Mutating a nanobody against a DUF3540 domain-containing protein

The target is a DUF3540 domain-containing protein from Myxococcota: MSDSSASSEGARGAHLAWAKGGTAELVSLADDAIVLRSTTPAPPGARLEATFEGRAVKIKSHGTHKEADGSFTLKGRLVDANRELRDALARVAQGVG

The starting nanobody, numbered sequentially, is: QVQLQESGGGLVQAGGSLRLSCAASGTISSFAYMGWYRQAPGKERELVAGIFRDGRLLYADSVKSRFTISRDNAKNTVYLQMNSLKPEDTAVYYCAAFPSLDTDNGYWGQGTQVTVSS

Backbone model:
Amino acid sequence: MSDSSASSEGARGAHLAWAKGGTAELVSLADDAIVLRSTTPAPPGARLEATFEGRAVKIKSHGTHKEADGSFTLKGRLVDANRELRDALARVAQGVG
Amino acid sequence: QVQLQESGGGLVQAGGSLRLSCAASGTISSFAYMGWYRQAPGKERELVAGIFRDGRLLYADSVKSRFTISRDNAKNTVYLQMNSLKPEDTAVYYCAAFPSLDTDNGYWGQGTQVTVSS
Repeated sequence: MSDSSASSEGARGAHLAWAKGGTAELVSLADDAIVLRSTTPAPPGARLEATFEGRAVKIKSHGTHKEADGSFTLKGRLVDANRELRDALARVAQGVG
Repeated sequence: QVQLQESGGGLVQAGGSLRLSCAASGTISSFAYMGWYRQAPGKERELVAGIFRDGRLLYADSVKSRFTISRDNAKNTVYLQMNSLKPEDTAVYYCAAFPSLDTDNGYWGQGTQVTVSS
């Protein structure tokens, strides 16, 4: 009964796969403003493509901040996101997933 | 403190070429990333081309195959070769440099105007 429902990995486990390689975890989403923890950096203004739960995600980078563990906090803006994608991302950002 | 100075802009007819230069006051081989950006009136600034310390390149789709970014570490200069110019390439072009992959504190030039007449 109390299986897997409160996994810490699940609460932070959103997983985007970058089209050009690497991955990212969703940190937050407010309207179009998205924050990710990424394995790779992105310069400001870069248009990034990824997959999230089989859905295409397009993000315009606002740049990255390198973290002590070698990962990057990427701030950006969702581009052309439909309602289903936004709802799926918002659910994960709120820690439901 | 890094200072960046763009040059090479001007008026050119469609189909023509221009070469932009960005001279840096610091050693450019130590920067994590340098890039060219442009801003047309009424539009937001957009990435045109970028170069990482390790030599990886990025291009906006609209300029891919027509523009080439390169650098000359001995001259502390980054270039943007612009071929087959179109009127939609008209903009102020800015050079940017980021000493680290922390892009919160980048350096920007004052910009150089490129005008492509039809």

All structures and binding changes here are computed predictions, not measurements.

Q: Binder Phe98 and Thr103, in CDR3, both rest against target Pro44, and Thr103 hydrogen-bonds to target Thr64. Do Phe98→Arg and Thr103→Ile improve complementarity?

A: No, predicted binding worsens sharply, and no reliable pose emerges. A charge may suit the nonpolar proline poorly, and isoleucine lacks threonine's hydroxyl, but either could be responsible.

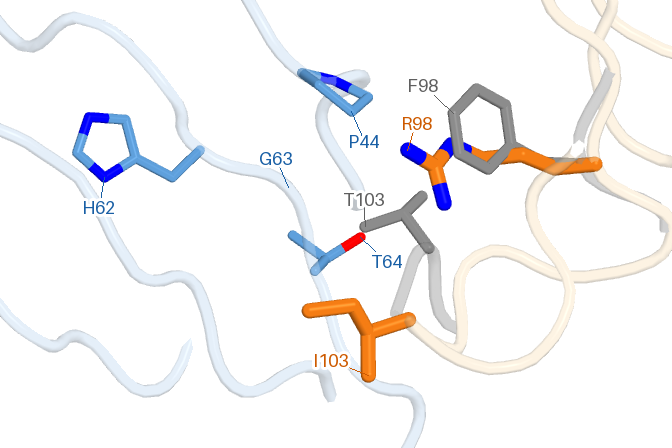
Thr103→Ile and Phe98→Arg near target Pro44 and Thr64, with old side chains gray, new ones orange and target residues blue. The close-ups each come from a single predicted structure, whose polar contacts are dashed; the text counts only contacts that most of the models share.

Q: Binder Leu58, in CDR2, touches target Pro43, while Asp102 contacts and hydrogen-bonds to target His65. Would Leu58→Asn with Asp102→Asn improve on the current lead?

A: No, it is a predicted step backward. The variant's placement is uncertain, so contacts cannot tell us why.

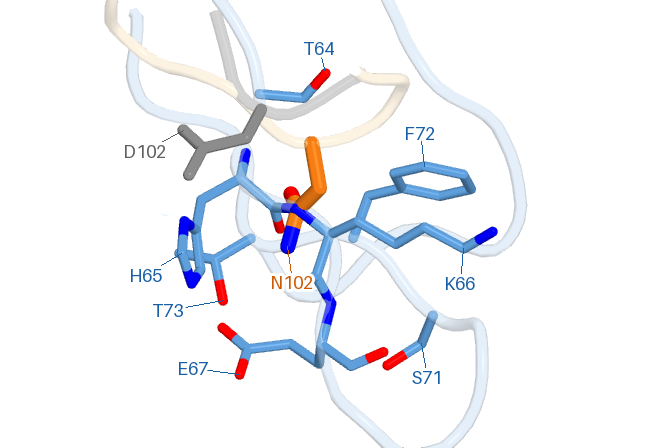
Asp102→Asn near target Thr64 and His65.

Q: Again take binder Leu58, on target Pro43, and Thr103, on target Pro44 and Thr64. What happens to affinity with Leu58→Ser and Thr103→Asp?

A: Predicted affinity rises, and both mutations enter the current lead. Ser58 only grazes target Pro43, and Asp103 brushes target Pro44, His62 and Gly63. Binder Leu101 leaves target Phe72, but backbone hydrogen bonds now pair Leu101 with target Thr64 and binder Asp104 with target His62. Better alignment of CDR3 along this strand may explain the gain.

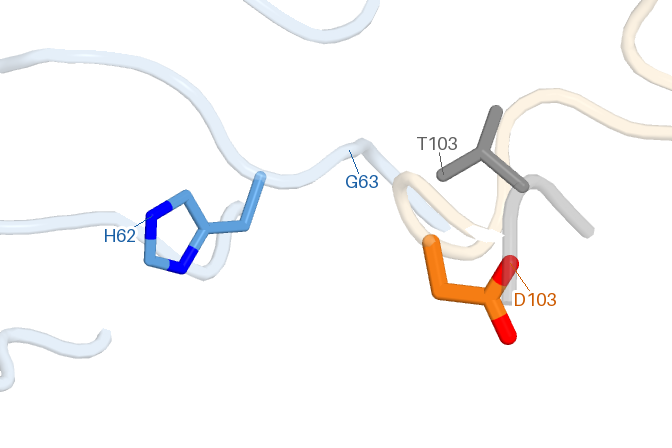
Thr103→Asp near target His62 and Gly63.

Q: Binder Tyr33, in CDR1, lies against target Pro43, and Phe98 against target Pro44. How do Tyr33→Ile and Phe98→Tyr change binding?

A: They badly erode predicted binding, leaving no dependable pose. Aromatic faces stack well on proline, so losing the ring at 33 could hurt, as could crowding in a hydroxyl at 98.

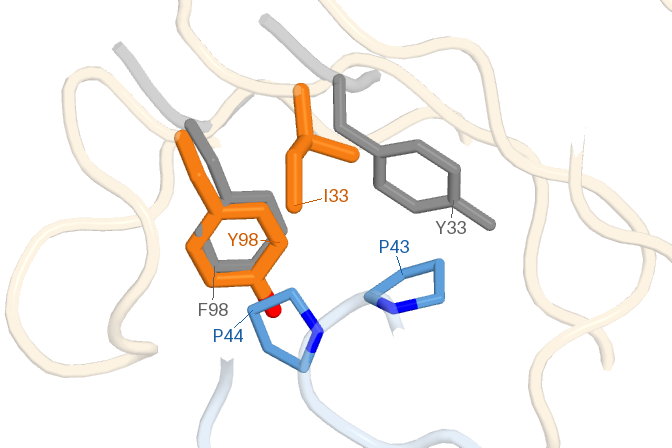
Tyr33→Ile and Phe98→Tyr beside target Pro43 and Pro44.

Q: Binder Phe52, in CDR2, sits on target Pro43, and Leu101 pairs its backbone with target Thr64. Would Phe52→Ser and Leu101→Pro make the binder worse or better?

A: Much worse, by prediction, and the pose is unresolved. Serine gives up an aromatic surface, while proline stiffens the loop and has no backbone NH to donate. Either might undo the fit.

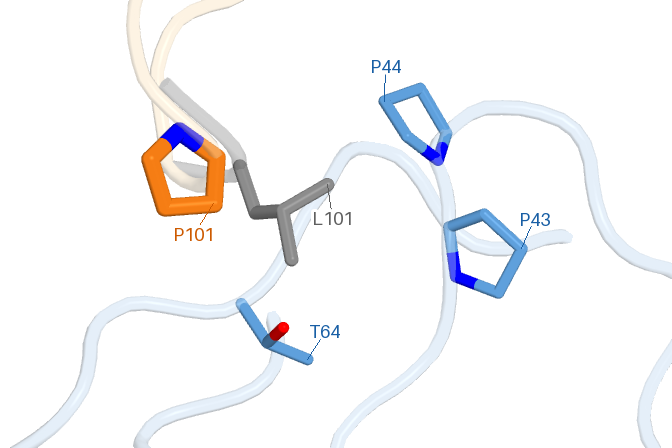
Leu101→Pro near target Pro43, Pro44 and Thr64.

Q: Binder Ser58 grazes target Pro43, and Asp102 hydrogen-bonds to target Thr64 and His65. Tell me if Ser58→Met and Asp102→His compromise binding.

A: Yes, predicted binding is severely compromised. Histidine may be too bulky beside the strand, though without a trustworthy pose that is a guess.

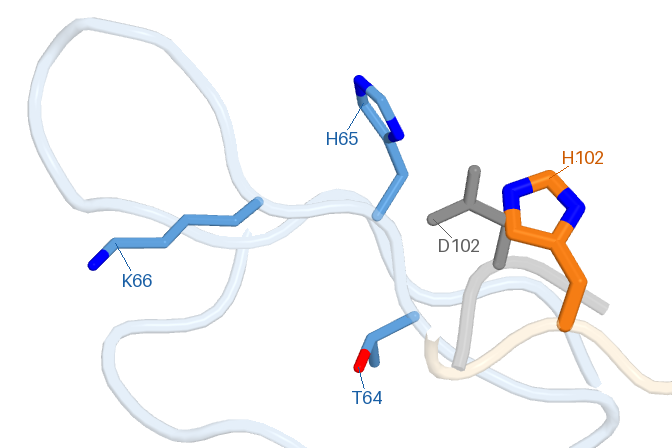
Asp102→His near target Thr64, His65 and Lys66.

Q: Binder Ser100 has no steady target contact, and Leu101 holds target Thr64 through its backbone. Do Ser100→Thr and Leu101→Gly improve complementarity?

A: Yes, predicted binding improves greatly, and the current lead takes both. Thr100 skims target Thr64 and His65, and Gly101 keeps the backbone bond. Binder Tyr33 now reaches target Pro44, and Phe52 adds target Pro41 and Ala42, although bonds to target Lys60, His65 and Arg77 disappear. Small, flexible glycine may let the rings settle closer around the proline loop.

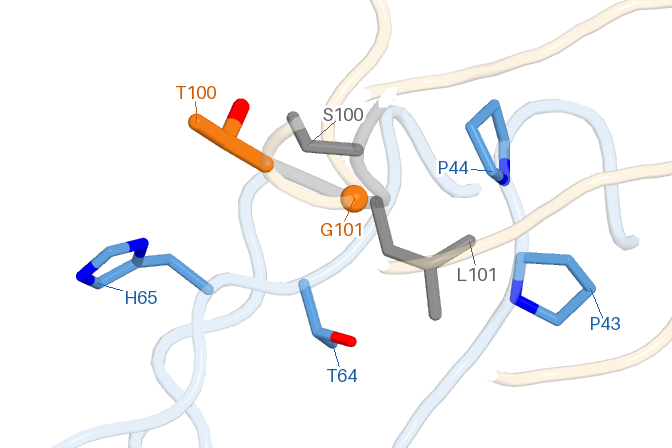
Leu101→Gly and Ser100→Thr near target Pro44, Thr64 and His65.

Q: In this lead, binder Ser58 touches target Pro43 and Asp102 lies against target Gly63. Is Ser58→Glu with Asp102→Thr an improvement?

A: No, it is a large predicted step backward, with no credible pose. Threonine branches next to the backbone and might disturb CDR3, but this round cannot separate the two mutations.

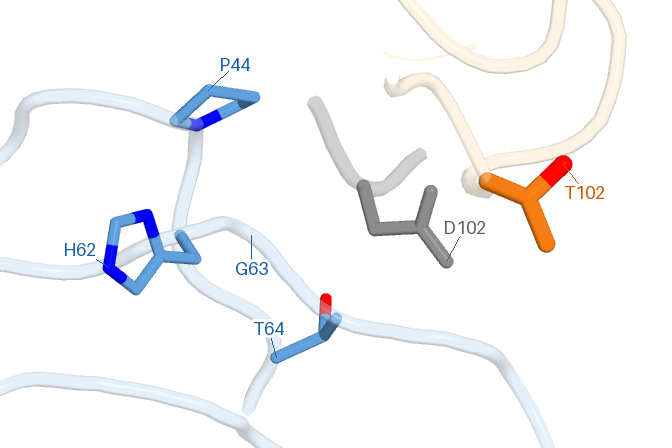
Asp102→Thr near target His62, Gly63 and Thr64.

Q: Binder Tyr33 covers target Pro43 and Pro44, and Arg56, in CDR2, leans on target Pro41. What happens to affinity with Tyr33→Phe and Arg56→Ile?

A: Predicted affinity holds about steady, so the lead stays. Phe33 keeps both prolines, while Ile56 makes no lasting contact. The hydroxyl at 33 and the contact from 56 both look dispensable.

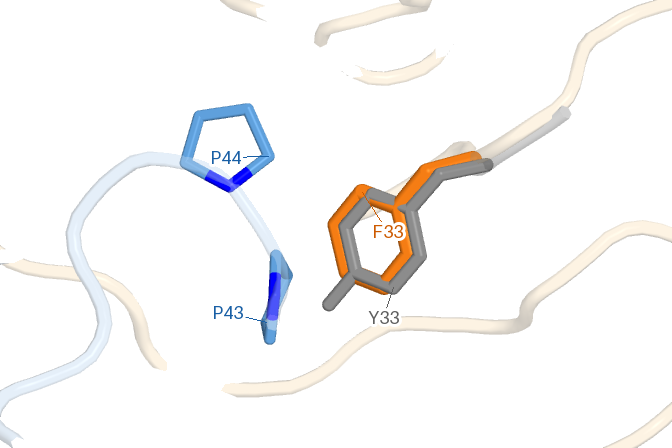
Tyr33→Phe beside target Pro43 and Pro44.

Q: With binder Tyr33 on those same prolines and Asp102 on target Gly63, how do Tyr33→Phe and Asp102→Thr change binding?

A: They erode predicted binding heavily. Phe33 keeps only target Pro43. Thr102 contacts both prolines and hydrogen-bonds to target Ala42 and Thr64, but binder Gly101 and Asp103 lose their backbone bonds to target Thr64 and His62. Since Phe33 was just tolerated, threonine is the likelier cause, apparently pulling CDR3 out of register despite its new bonds.

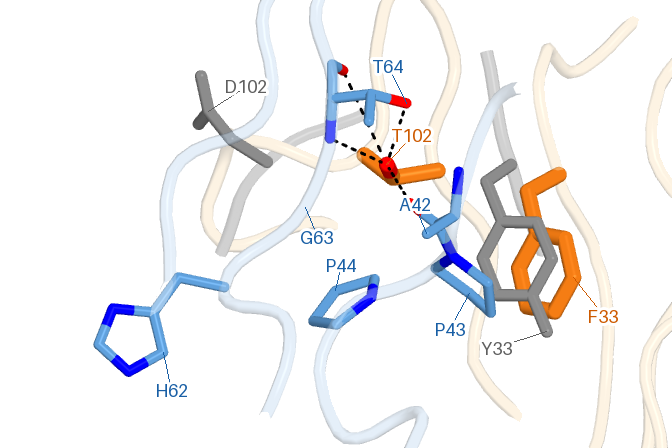
Asp102→Thr and Tyr33→Phe near target Ala42, Pro43, Pro44 and Thr64.

Q: Binder Tyr33 and Ser58 both touch target Pro43, and Tyr33 also meets Pro44. Would Tyr33→Phe with Ser58→Glu be worse or better?

A: Neither, by prediction, and the lead stays. Both new residues touch target Pro43, though Phe33 lets go of Pro44. Each mutation did badly alongside Thr102, which strengthens the case against that threonine.

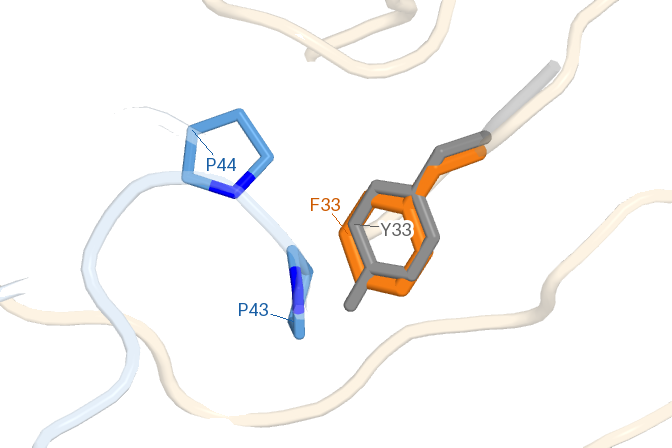
Tyr33→Phe next to target Pro43 and Pro44.

Q: Binder Phe52 spans target Pro41, Ala42 and Pro43, while Phe98 meets target Pro44. Tell me if Phe52→Val and Phe98→Tyr compromise binding.

A: Yes, predicted binding suffers greatly, and no clear pose remains. Valine is probably too short to span three residues, and Tyr98 has now featured in two steep losses.

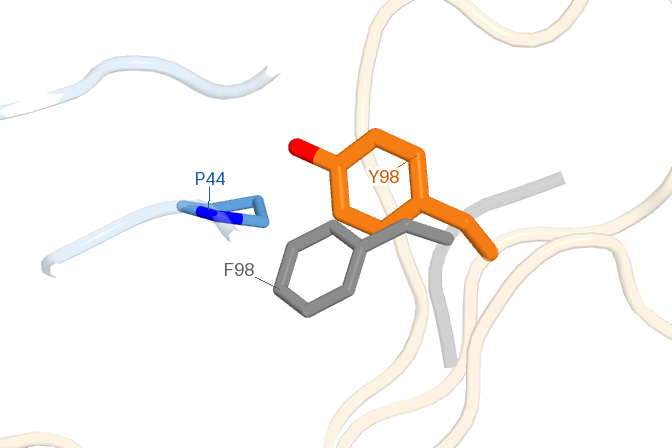
Phe98→Tyr beside target Pro44.

Q: Binder Ser58 touches target Pro43, and Gly101 pairs with the backbone of target Thr64. Do Ser58→Tyr and Gly101→Tyr improve complementarity?

A: No, predicted binding worsens sharply. Tyr58 adds target Ala46 and a hydrogen bond to target Arg47's backbone, while Tyr101 keeps its pairing and reaches target Lys66. Yet binder Asp103 loses its hydrogen bonds to target His62, and binder Asp61 nears the like-charged target Glu49. The added bulk seems to shift the binder unfavorably.

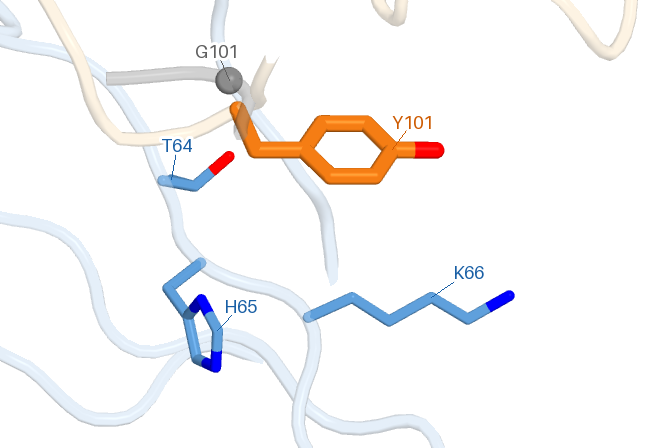
Gly101→Tyr near target Thr64, His65 and Lys66.

Q: Binder Phe52 covers target Pro41 through Pro43, and Arg56 touches target Pro41. Is Phe52→Leu with Arg56→Ser an improvement on the current lead?

A: No, the prediction is a big step backward. Leu52 misses target Ala42, Ser56 has no stable contact, and binder Leu47 slips off target Pro43. Losing the contact from 56 was tolerated earlier, so the missing flat ring is the likelier problem.

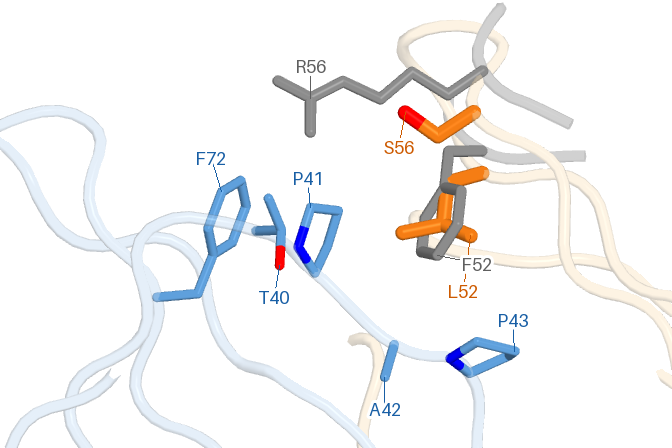
Phe52→Leu and Arg56→Ser near target Pro41, Ala42 and Pro43.

Q: Binder Arg56 rests on target Pro41, and Ser58 on target Pro43. What happens to affinity with Arg56→Val and Ser58→Trp?

A: Predicted affinity barely moves, and the lead stays. Val56 just brushes target Pro41, while Trp58 spreads over target Lys20, Ala42, Pro43, Ala46 and Leu48. More contact brings no net gain. Position 58 evidently has room, which points toward Tyr101 in the double-tyrosine variant's loss.

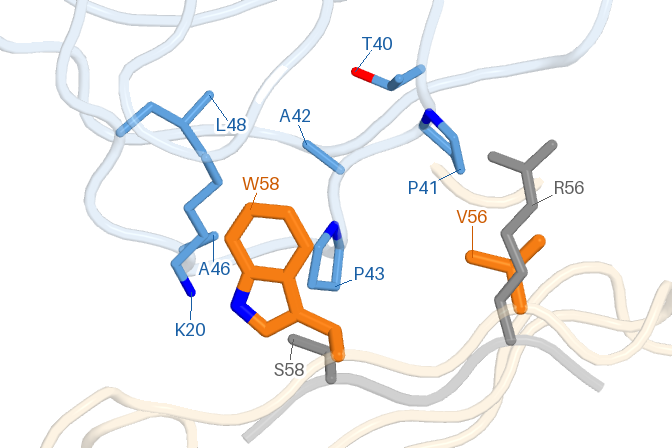
Ser58→Trp and Arg56→Val near target Lys20, Pro41, Pro43 and Ala46.

Q: Binder Phe98 lies on target Pro44, and Gly101 bonds to target Thr64's backbone. How do Phe98→Leu and Gly101→Thr change binding?

A: They strongly erode predicted binding, and the binder cannot be placed reliably. Leucine removes a ring and threonine restricts the loop, so both are plausible causes.

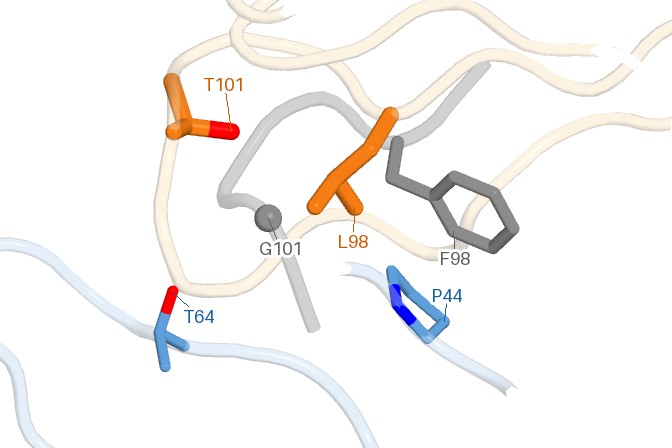
Gly101→Thr and Phe98→Leu near target Pro44 and Thr64.

Q: Binder Phe52 spans target Pro41 through Pro43, and Gly101 pairs with target Thr64. Would Phe52→Trp and Gly101→Leu be worse or better?

A: Far worse, by prediction. Trp52 covers the same residues, and Leu101 keeps the pairing. But Leu101 now presses on target Pro44, which binder Tyr33 and Asp103 lose, and the old bonds to target Lys60, His65 and Arg77 return. Leucine seems to restore the earlier, poorer arrangement, though tryptophan may contribute.

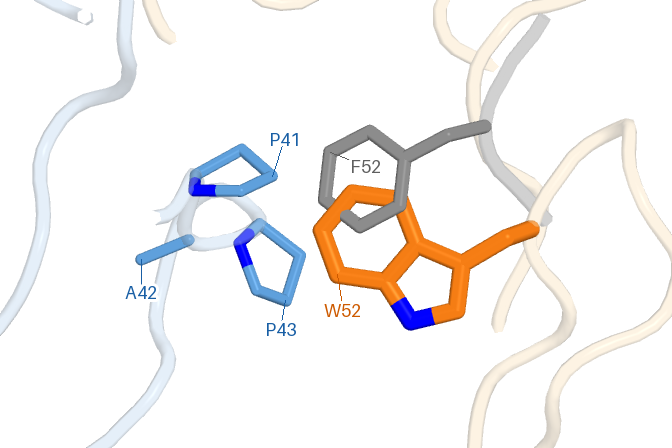
Phe52→Trp beside target Pro41, Ala42 and Pro43.

Q: Binder Thr100 skims target Thr64 and His65, and Asp102 lies on target Gly63. Tell me if Thr100→Ser and Asp102→Asn compromise binding.

A: No, predicted binding is essentially intact, and the lead stays. Both keep their contacts. Asparagine shares aspartate's shape, so shape may matter more than charge here. Tolerating Ser100 also suggests that Gly101 drove the earlier large gain.

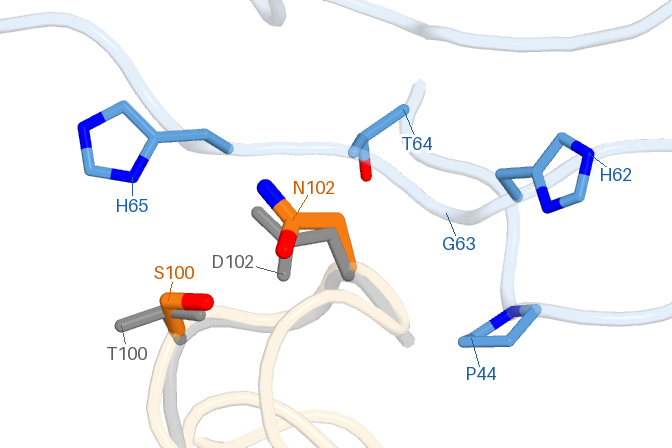
Asp102→Asn and Thr100→Ser near target Gly63, Thr64 and His65.

Q: Binder Arg56 touches target Pro41, and Phe98 touches target Pro44. Do Arg56→Ala and Phe98→Leu improve complementarity?

A: No, predicted binding worsens greatly, with no convincing pose. Position 56 has accepted other residues, so losing Phe98 is the likelier cause.

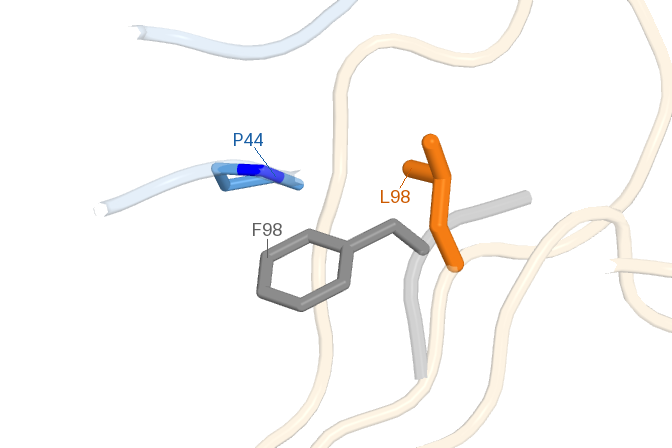
Phe98→Leu beside target Pro44.

The best design carries Leu58→Ser, Ser100→Thr, Leu101→Gly and Thr103→Asp. It is predicted to bind far better than the start, with moderate confidence in its interface: QVQLQESGGGLVQAGGSLRLSCAASGTISSFAYMGWYRQAPGKERELVAGIFRDGRLSYADSVKSRFTISRDNAKNTVYLQMNSLKPEDTAVYYCAAFPTGDDDNGYWGQGTQVTVSS

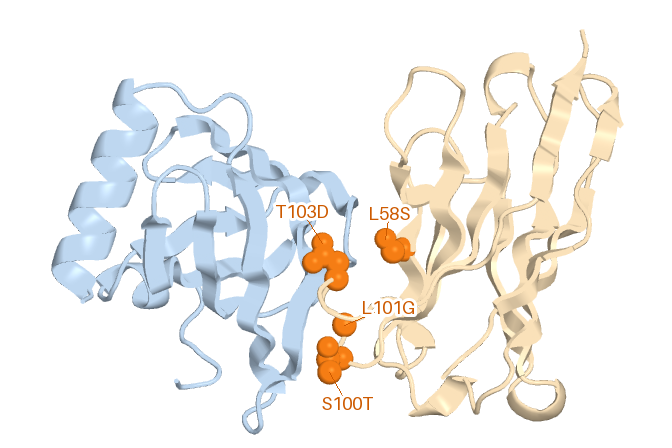
The final complex, with the target pale blue, the binder pale orange and side chains that differ from the start as orange spheres.

What does this target want? The predictions favor aromatic rings around its Pro41–Pro44 loop: tyrosine or phenylalanine at binder position 33, and phenylalanine at 52 and 98. Every replacement at 52 or 98 fared badly, though always alongside another mutation. Framework contacts, never varied, join binder Tyr37 to target Pro44, Leu47 to target Pro43 and Ala46, and Asp61 to target Lys20 by a salt bridge.

Along the target's His62–Thr64 strand, the predictions favor backbone pairing by CDR3, with glycine at binder position 101, aspartate or asparagine at 102, and aspartate at 103, whose side chain also hydrogen-bonds to target His62. Binder positions 56 and 58 look more forgiving, and 100 accepts serine or threonine. The predictions argue against side chains at 101, threonine and possibly histidine at 102, and extra contacts gained at the expense of the strand pairing.